Scientist: The target is a PF04343 domain protein from Leptospira: MKIVTSYHHKTDKLLAAGYVVFNISRFSPRWIAKGKQIQFKILAPTKEMLNEGYDWKKFDSILENLNVMEIIDQLKTLSNNNPIALCCYEKDPVECHRSRVALWFIKSGFHVAEYREVDNK

The starting minibinder is: SMAALREELEDIQAYLKHARRKLRQRLASARGAGSSEERLREIRDFREGMIRRTQRMVREAKAEVRAAQ

Colleague: Every structure and binding outcome here is computed rather than measured.

Scientist: What do R21H in the binder's first helix and E64Y in its second do together?

Colleague: They are predicted to diminish binding sharply. Binder R21 hydrogen-bonds to the backbone of target L50 and N51, while binder E64 forms a salt bridge with target R30. Histidine has less reach and tyrosine lacks the charge, but the variant cannot be placed reliably, and either substitution could be responsible. The start remains the current lead.

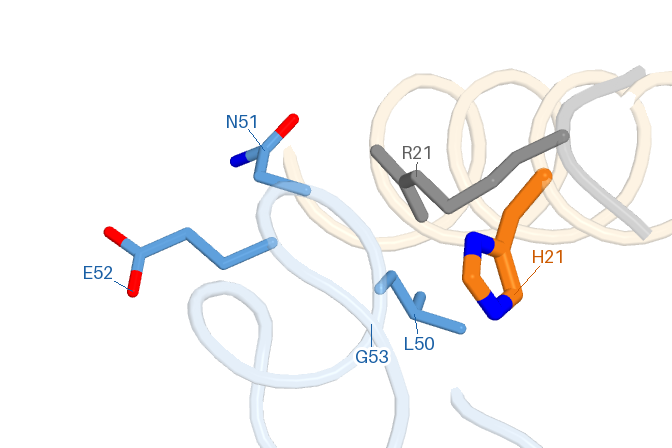
R21H is overlaid on the earlier pose near target L50, N51 and E52, with the old side chain gray, the new one orange and target residues blue. In every panel, a dashed line is a polar contact in that particular model; the text counts only contacts that most of the models share.

Scientist: What about R53E, in the second helix?

Colleague: That design ranks higher and becomes the current lead. Arginine rests against target W31, and glutamate keeps that contact while adding a hydrogen bond, plausibly because a carboxylate can accept one from the indole NH. Elsewhere, binder E60 gains a salt bridge to target R30, and binder M57 loses contact with W31.

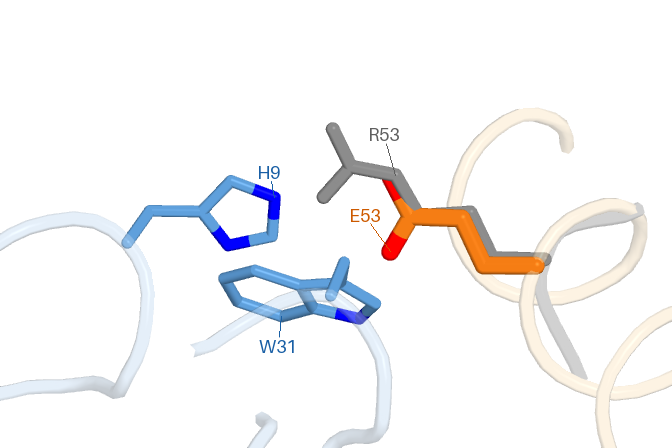
R53E is shown beside target H9 and W31.

Scientist: How does D11Q fare in the first helix?

Colleague: Predicted affinity is far lower. Binder D11 forms salt bridges with target R26 and K41, which a neutral amide cannot do. The missing charge is a likely cause, although the variant's placement is too uncertain to show what glutamine touches.

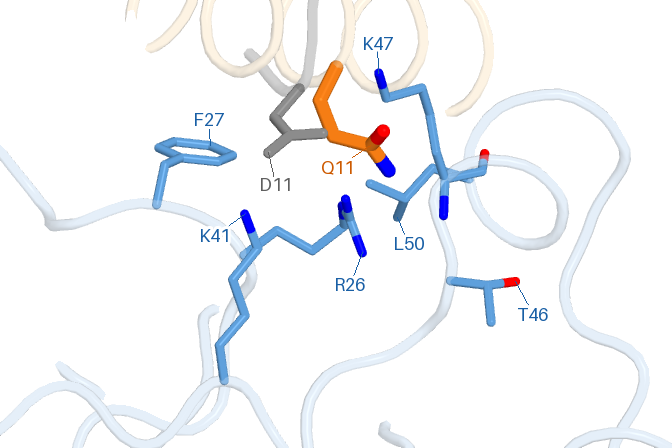
D11Q is superimposed on the earlier pose, near target R26, K41 and K47.

Scientist: And D11Y at the same position?

Colleague: It also ranks far lower. Tyrosine touches target R26, F27, T46, K47 and L50 and hydrogen-bonds to the P45 backbone, but the aspartate's salt bridges are gone. Binder A14 also loses target L50, and binder R21 loses its bond to target N51. Together with D11Q, this suggests that the site needs negative charge more than extra packing.

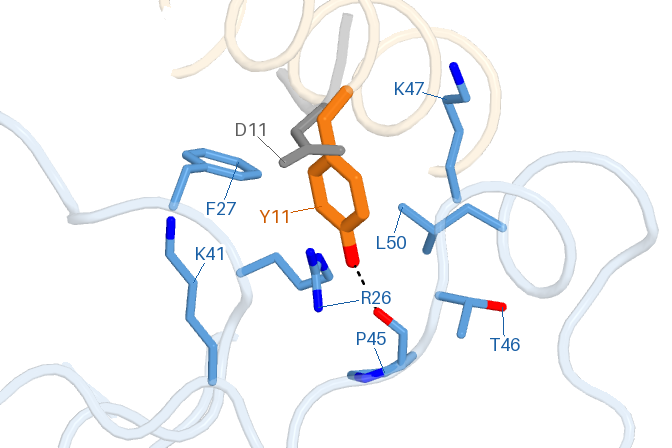
D11Y appears among target R26, F27, K41, P45, T46, K47 and L50.

Scientist: What happens with E10P, one position earlier?

Colleague: It is predicted to diminish binding. Binder E10 pairs with the charge of target K47, which proline only grazes. Binder E8 gains contact with target F27, but the bridge from binder E60 to target R30 disappears. Proline may also disturb the helix, since it lacks a backbone NH.

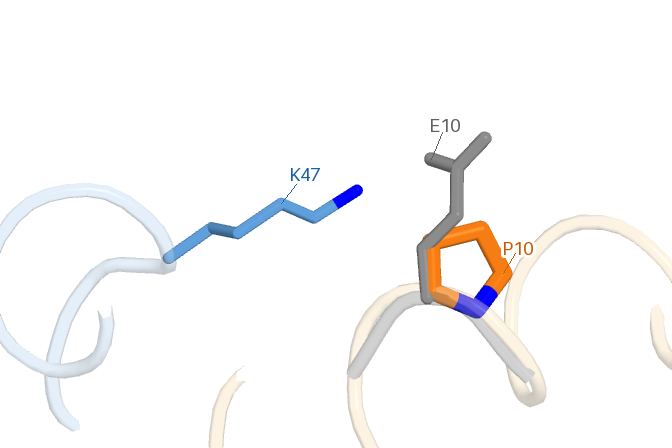
E10P is drawn next to target K47.

Scientist: Suppose the first helix takes both A14Q and H18Y?

Colleague: The ranking is about the same, so the current lead stays. Glutamine keeps alanine's contact with target L50 and reaches N51. Tyrosine preserves histidine's hydrogen bond to target E90 and its contact with Y54, trading L50 for G53. However, binder D11 loses its bridge to target K41, and binder R21 loses its backbone hydrogen bonds, so gains and losses may cancel.

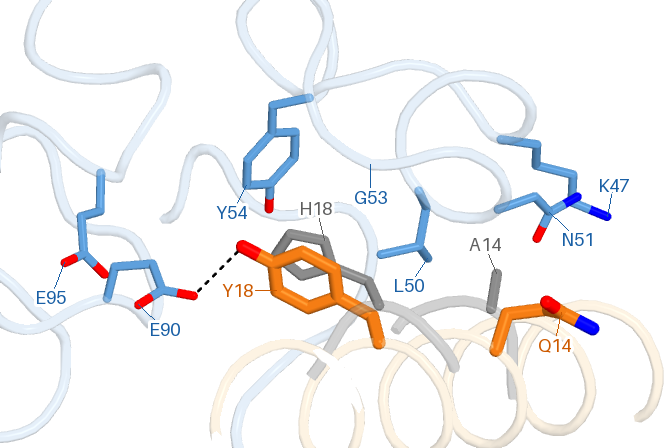
H18Y and A14Q are shown with target L50, N51, G53, Y54 and E90.

Scientist: Back in the second helix, what does E53Y do?

Colleague: Predicted affinity is lower. Tyrosine still lies against target W31, but the hydrogen bond is lost. Arginine, glutamate and tyrosine all touch that ring, and only glutamate bonds to it, which probably explains its advantage.

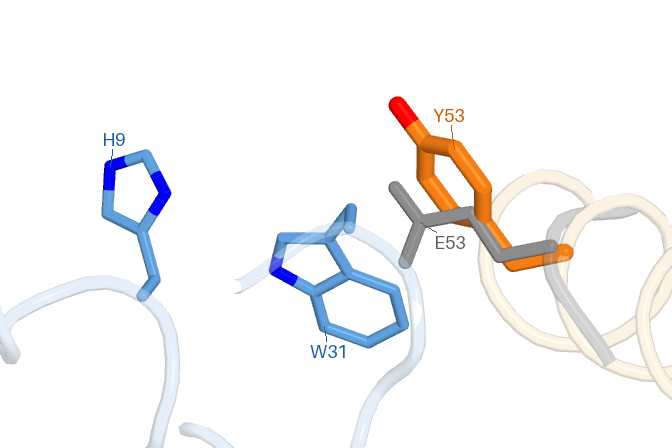
E53Y is pictured with target H9 and W31.

Scientist: How about I12L in the first helix?

Colleague: Predicted binding is essentially unchanged, and the substitution is not kept. Leucine meets target F27 as isoleucine does, so that ring seems to accept either aliphatic shape. Binder R47 loses its salt bridge to target E95 at no evident cost.

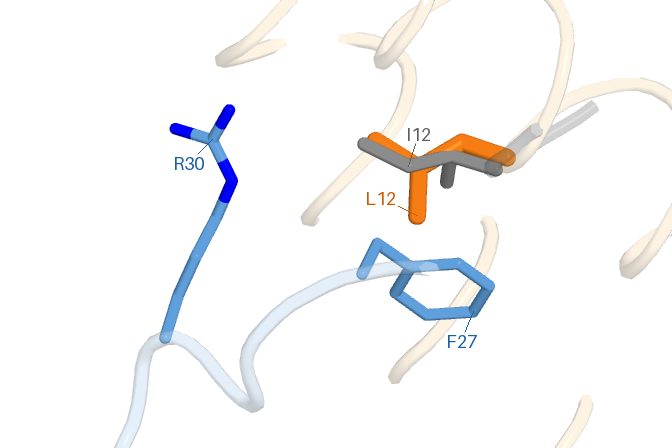
I12L is displayed near target F27 and R30.

Scientist: What comes of H18R with E64D, one in each helix?

Colleague: This design ranks far below the current lead. Binder H18 sits against target L50 and Y54 and hydrogen-bonds to E90, while binder E64 pairs with target R30. Arginine may fit poorly, or the shorter aspartate may fall short. No dependable binding arrangement emerges, and the two effects cannot be separated.

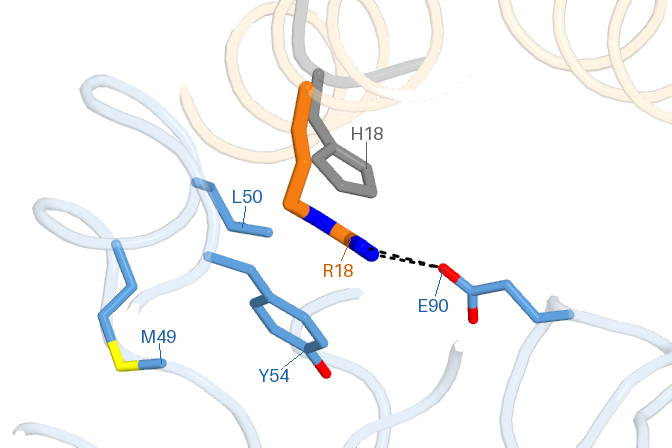
H18R is shown amid target M49, L50, Y54 and E90.

Scientist: And E8A with R26S, both in the binder's first helix?

Colleague: The pair is predicted to diminish binding. Binder E8 forms a salt bridge with target R30, and binder R26 with target E95. Neither short, neutral replacement keeps a lasting contact, suggesting that at least one of these charge pairs contributes.

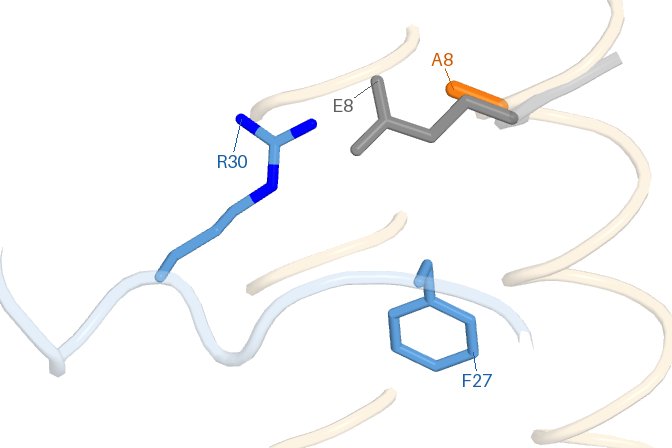
E8A appears beside target F27 and R30.

Scientist: What if I12H is combined with F46D in the second helix?

Colleague: Predicted affinity is much lower. Histidine retains isoleucine's contact with target F27. Binder F46 lies against target E90 and K91, whereas aspartate finds no consistent partner. Replacing that ring with an acid near E90 could be costly, but so could the added polarity at position 12.

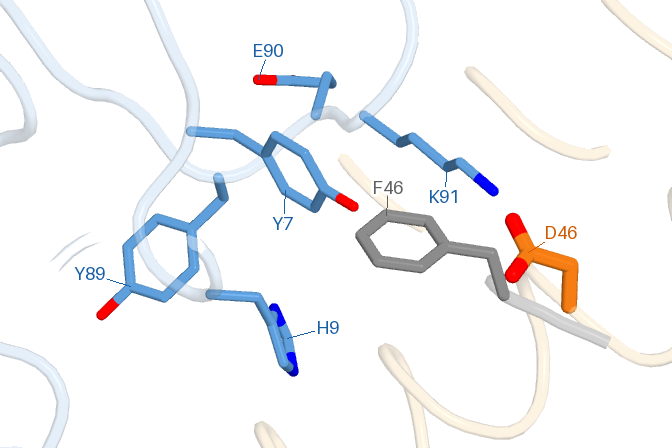
F46D is drawn with target Y89, E90 and K91.

Scientist: How does A14K do in the first helix?

Colleague: It ranks far lower. Binder A14 tucks against target L50, and with lysine there the complex cannot be modelled with confidence. Size alone is an incomplete explanation, because glutamine is tolerated alongside H18Y. A long, positive side chain near target K47 may be the difficulty.

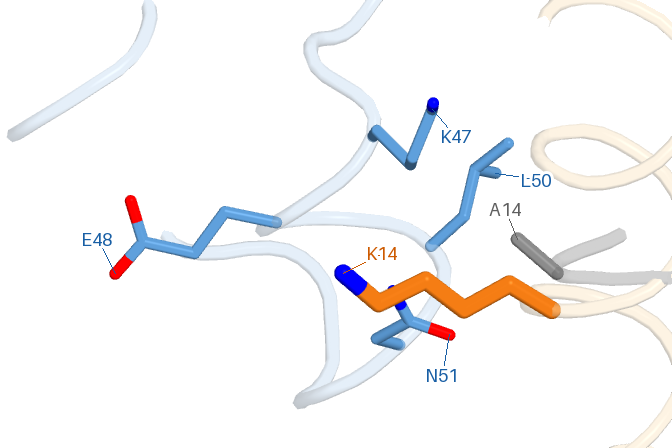
A14K is laid over the earlier pose beside target K47, E48, L50 and N51.

Scientist: What about its neighbor, with Y15N?

Colleague: Predicted affinity holds about level, and the current lead stays. Binder Y15 touches target F27, L50 and Y89, while asparagine reaches only F27. The contacts don't explain why losing that packing costs so little.

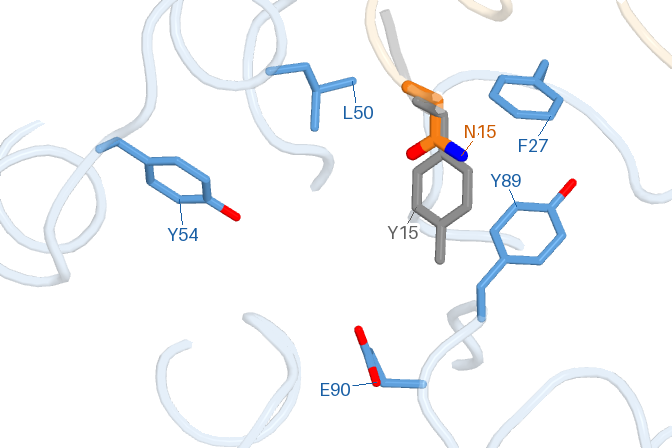
Y15N is shown near target F27, L50 and Y89.

Scientist: What do I12V and the second-helix substitution M57I give?

Colleague: There is no real change in rank, and neither is kept. Valine maintains the contact with target F27, and isoleucine touches target F27 and R30 as methionine does. This patch appears to tolerate modest changes in hydrophobic shape.

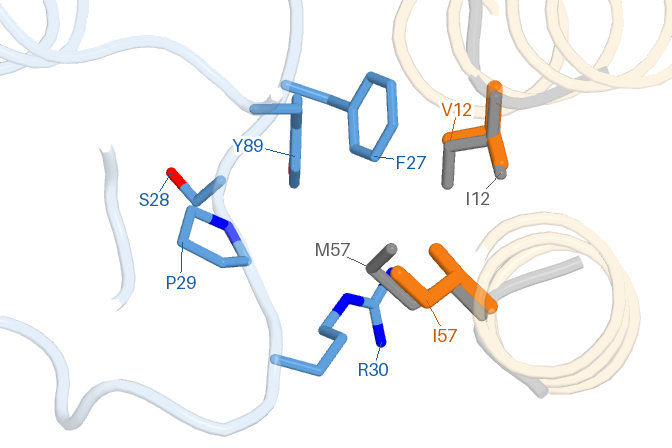
M57I and I12V are pictured with target F27, P29 and R30.

Scientist: And I12V paired with R47E, in the second helix?

Colleague: That ranks about even too, leaving the current lead in place. Valine again meets target F27. Glutamate gives up arginine's salt bridge to target E95 and has no stable partner. Meanwhile, binder K22 gains a bridge to target E90 and binder M57 regains target W31, which may compensate.

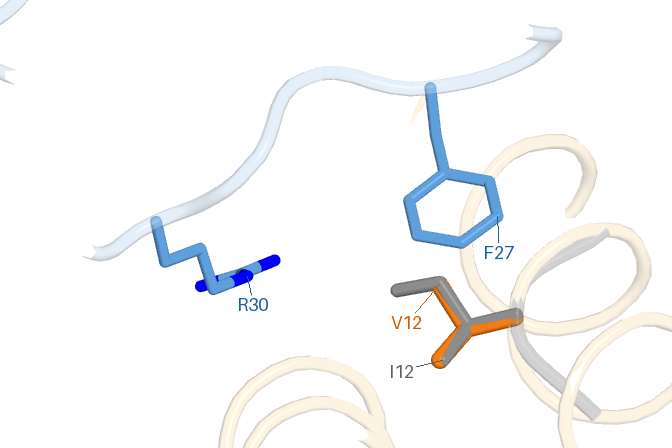
I12V is displayed beside target F27 and R30.

Scientist: How does E10D with R47Y compare?

Colleague: It is predicted to boost binding, and both substitutions enter the current lead. Aspartate preserves the salt bridge to target K47. Binder position 47 exchanges its bridge to target E95 for packing and a hydrogen bond with target E90, which suits a ring bearing a hydroxyl donor. That is the more visible change, but neither substitution appears alone, so the credit belongs to the pair.

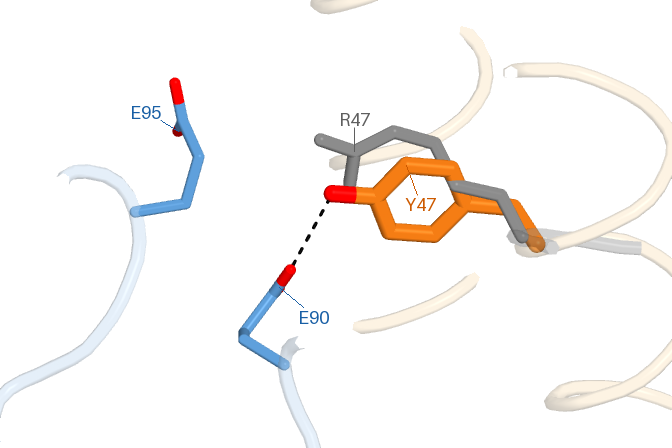
R47Y is shown with target E90 and E95.

Scientist: What about Y15G in the first helix with T54I in the second?

Colleague: Predicted affinity is higher, making this the current lead. Glycine gives up tyrosine's packing and only brushes target F27 and L50. Isoleucine settles against F27, whereas threonine has no persistent target contact. Binder K17 and R21 gain contacts with target N51 and G53, respectively, while binder D11 loses a bridge to target K47. Hydrophobic cover for F27 may be shifting between helices, though neither substitution's share is isolated.

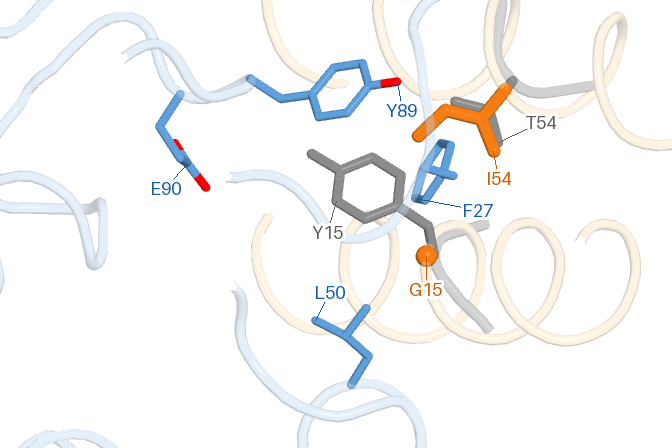
Y15G and T54I appear with target F27, L50, Y89 and E90.

Scientist: Which design ranks highest overall?

Colleague: That one, carrying E10D, Y15G, R47Y, R53E and T54I. It ranks far higher than the start, and its interface is predicted with confidence. Its sequence is: SMAALREELDDIQAGLKHARRKLRQRLASARGAGSSEERLREIRDFYEGMIREIQRMVREAKAEVRAAQ

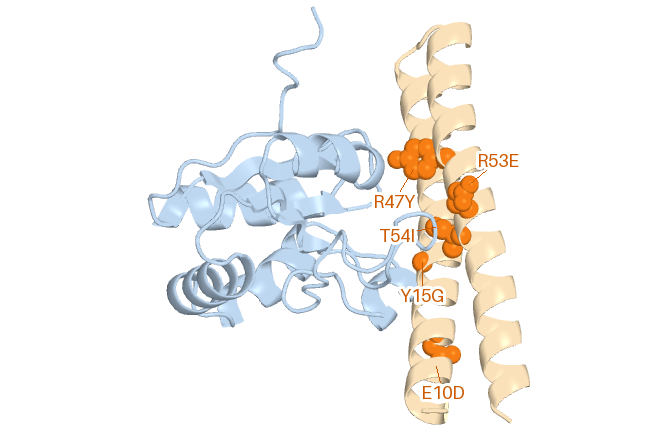
The whole final complex shows the target in pale blue and the binder in pale orange, with side chains that differ from the start as orange spheres.

Scientist: So what does this target want from a binder?

Colleague: The predictions favor acids facing its basic residues. The clearest case is binder D11 against target R26 and K41, supported by either acid at position 10 for target K47, and binder E8, E60 and E64 around target R30. They also favor aliphatic side chains at binder positions 12, 54 and 57 around target F27, and glutamate at 53 beside target W31, although its hydrogen bond is absent from the final model.

Near target E90, the highest-ranked design uses the binder's aromatic F46 and Y47, with binder K22 and R26 pairing with target E95. Binder A14, H18 and R21 hold the region around target L50, while binder position 15 can do without a ring.

The predictions argue against neutral replacements for binder D11, proline at 10, lysine at 14 and tyrosine at 53. They also disfavor R21H with E64Y, H18R with E64D, I12H with F46D, and E8A with R26S, though that evidence applies only to the pairs.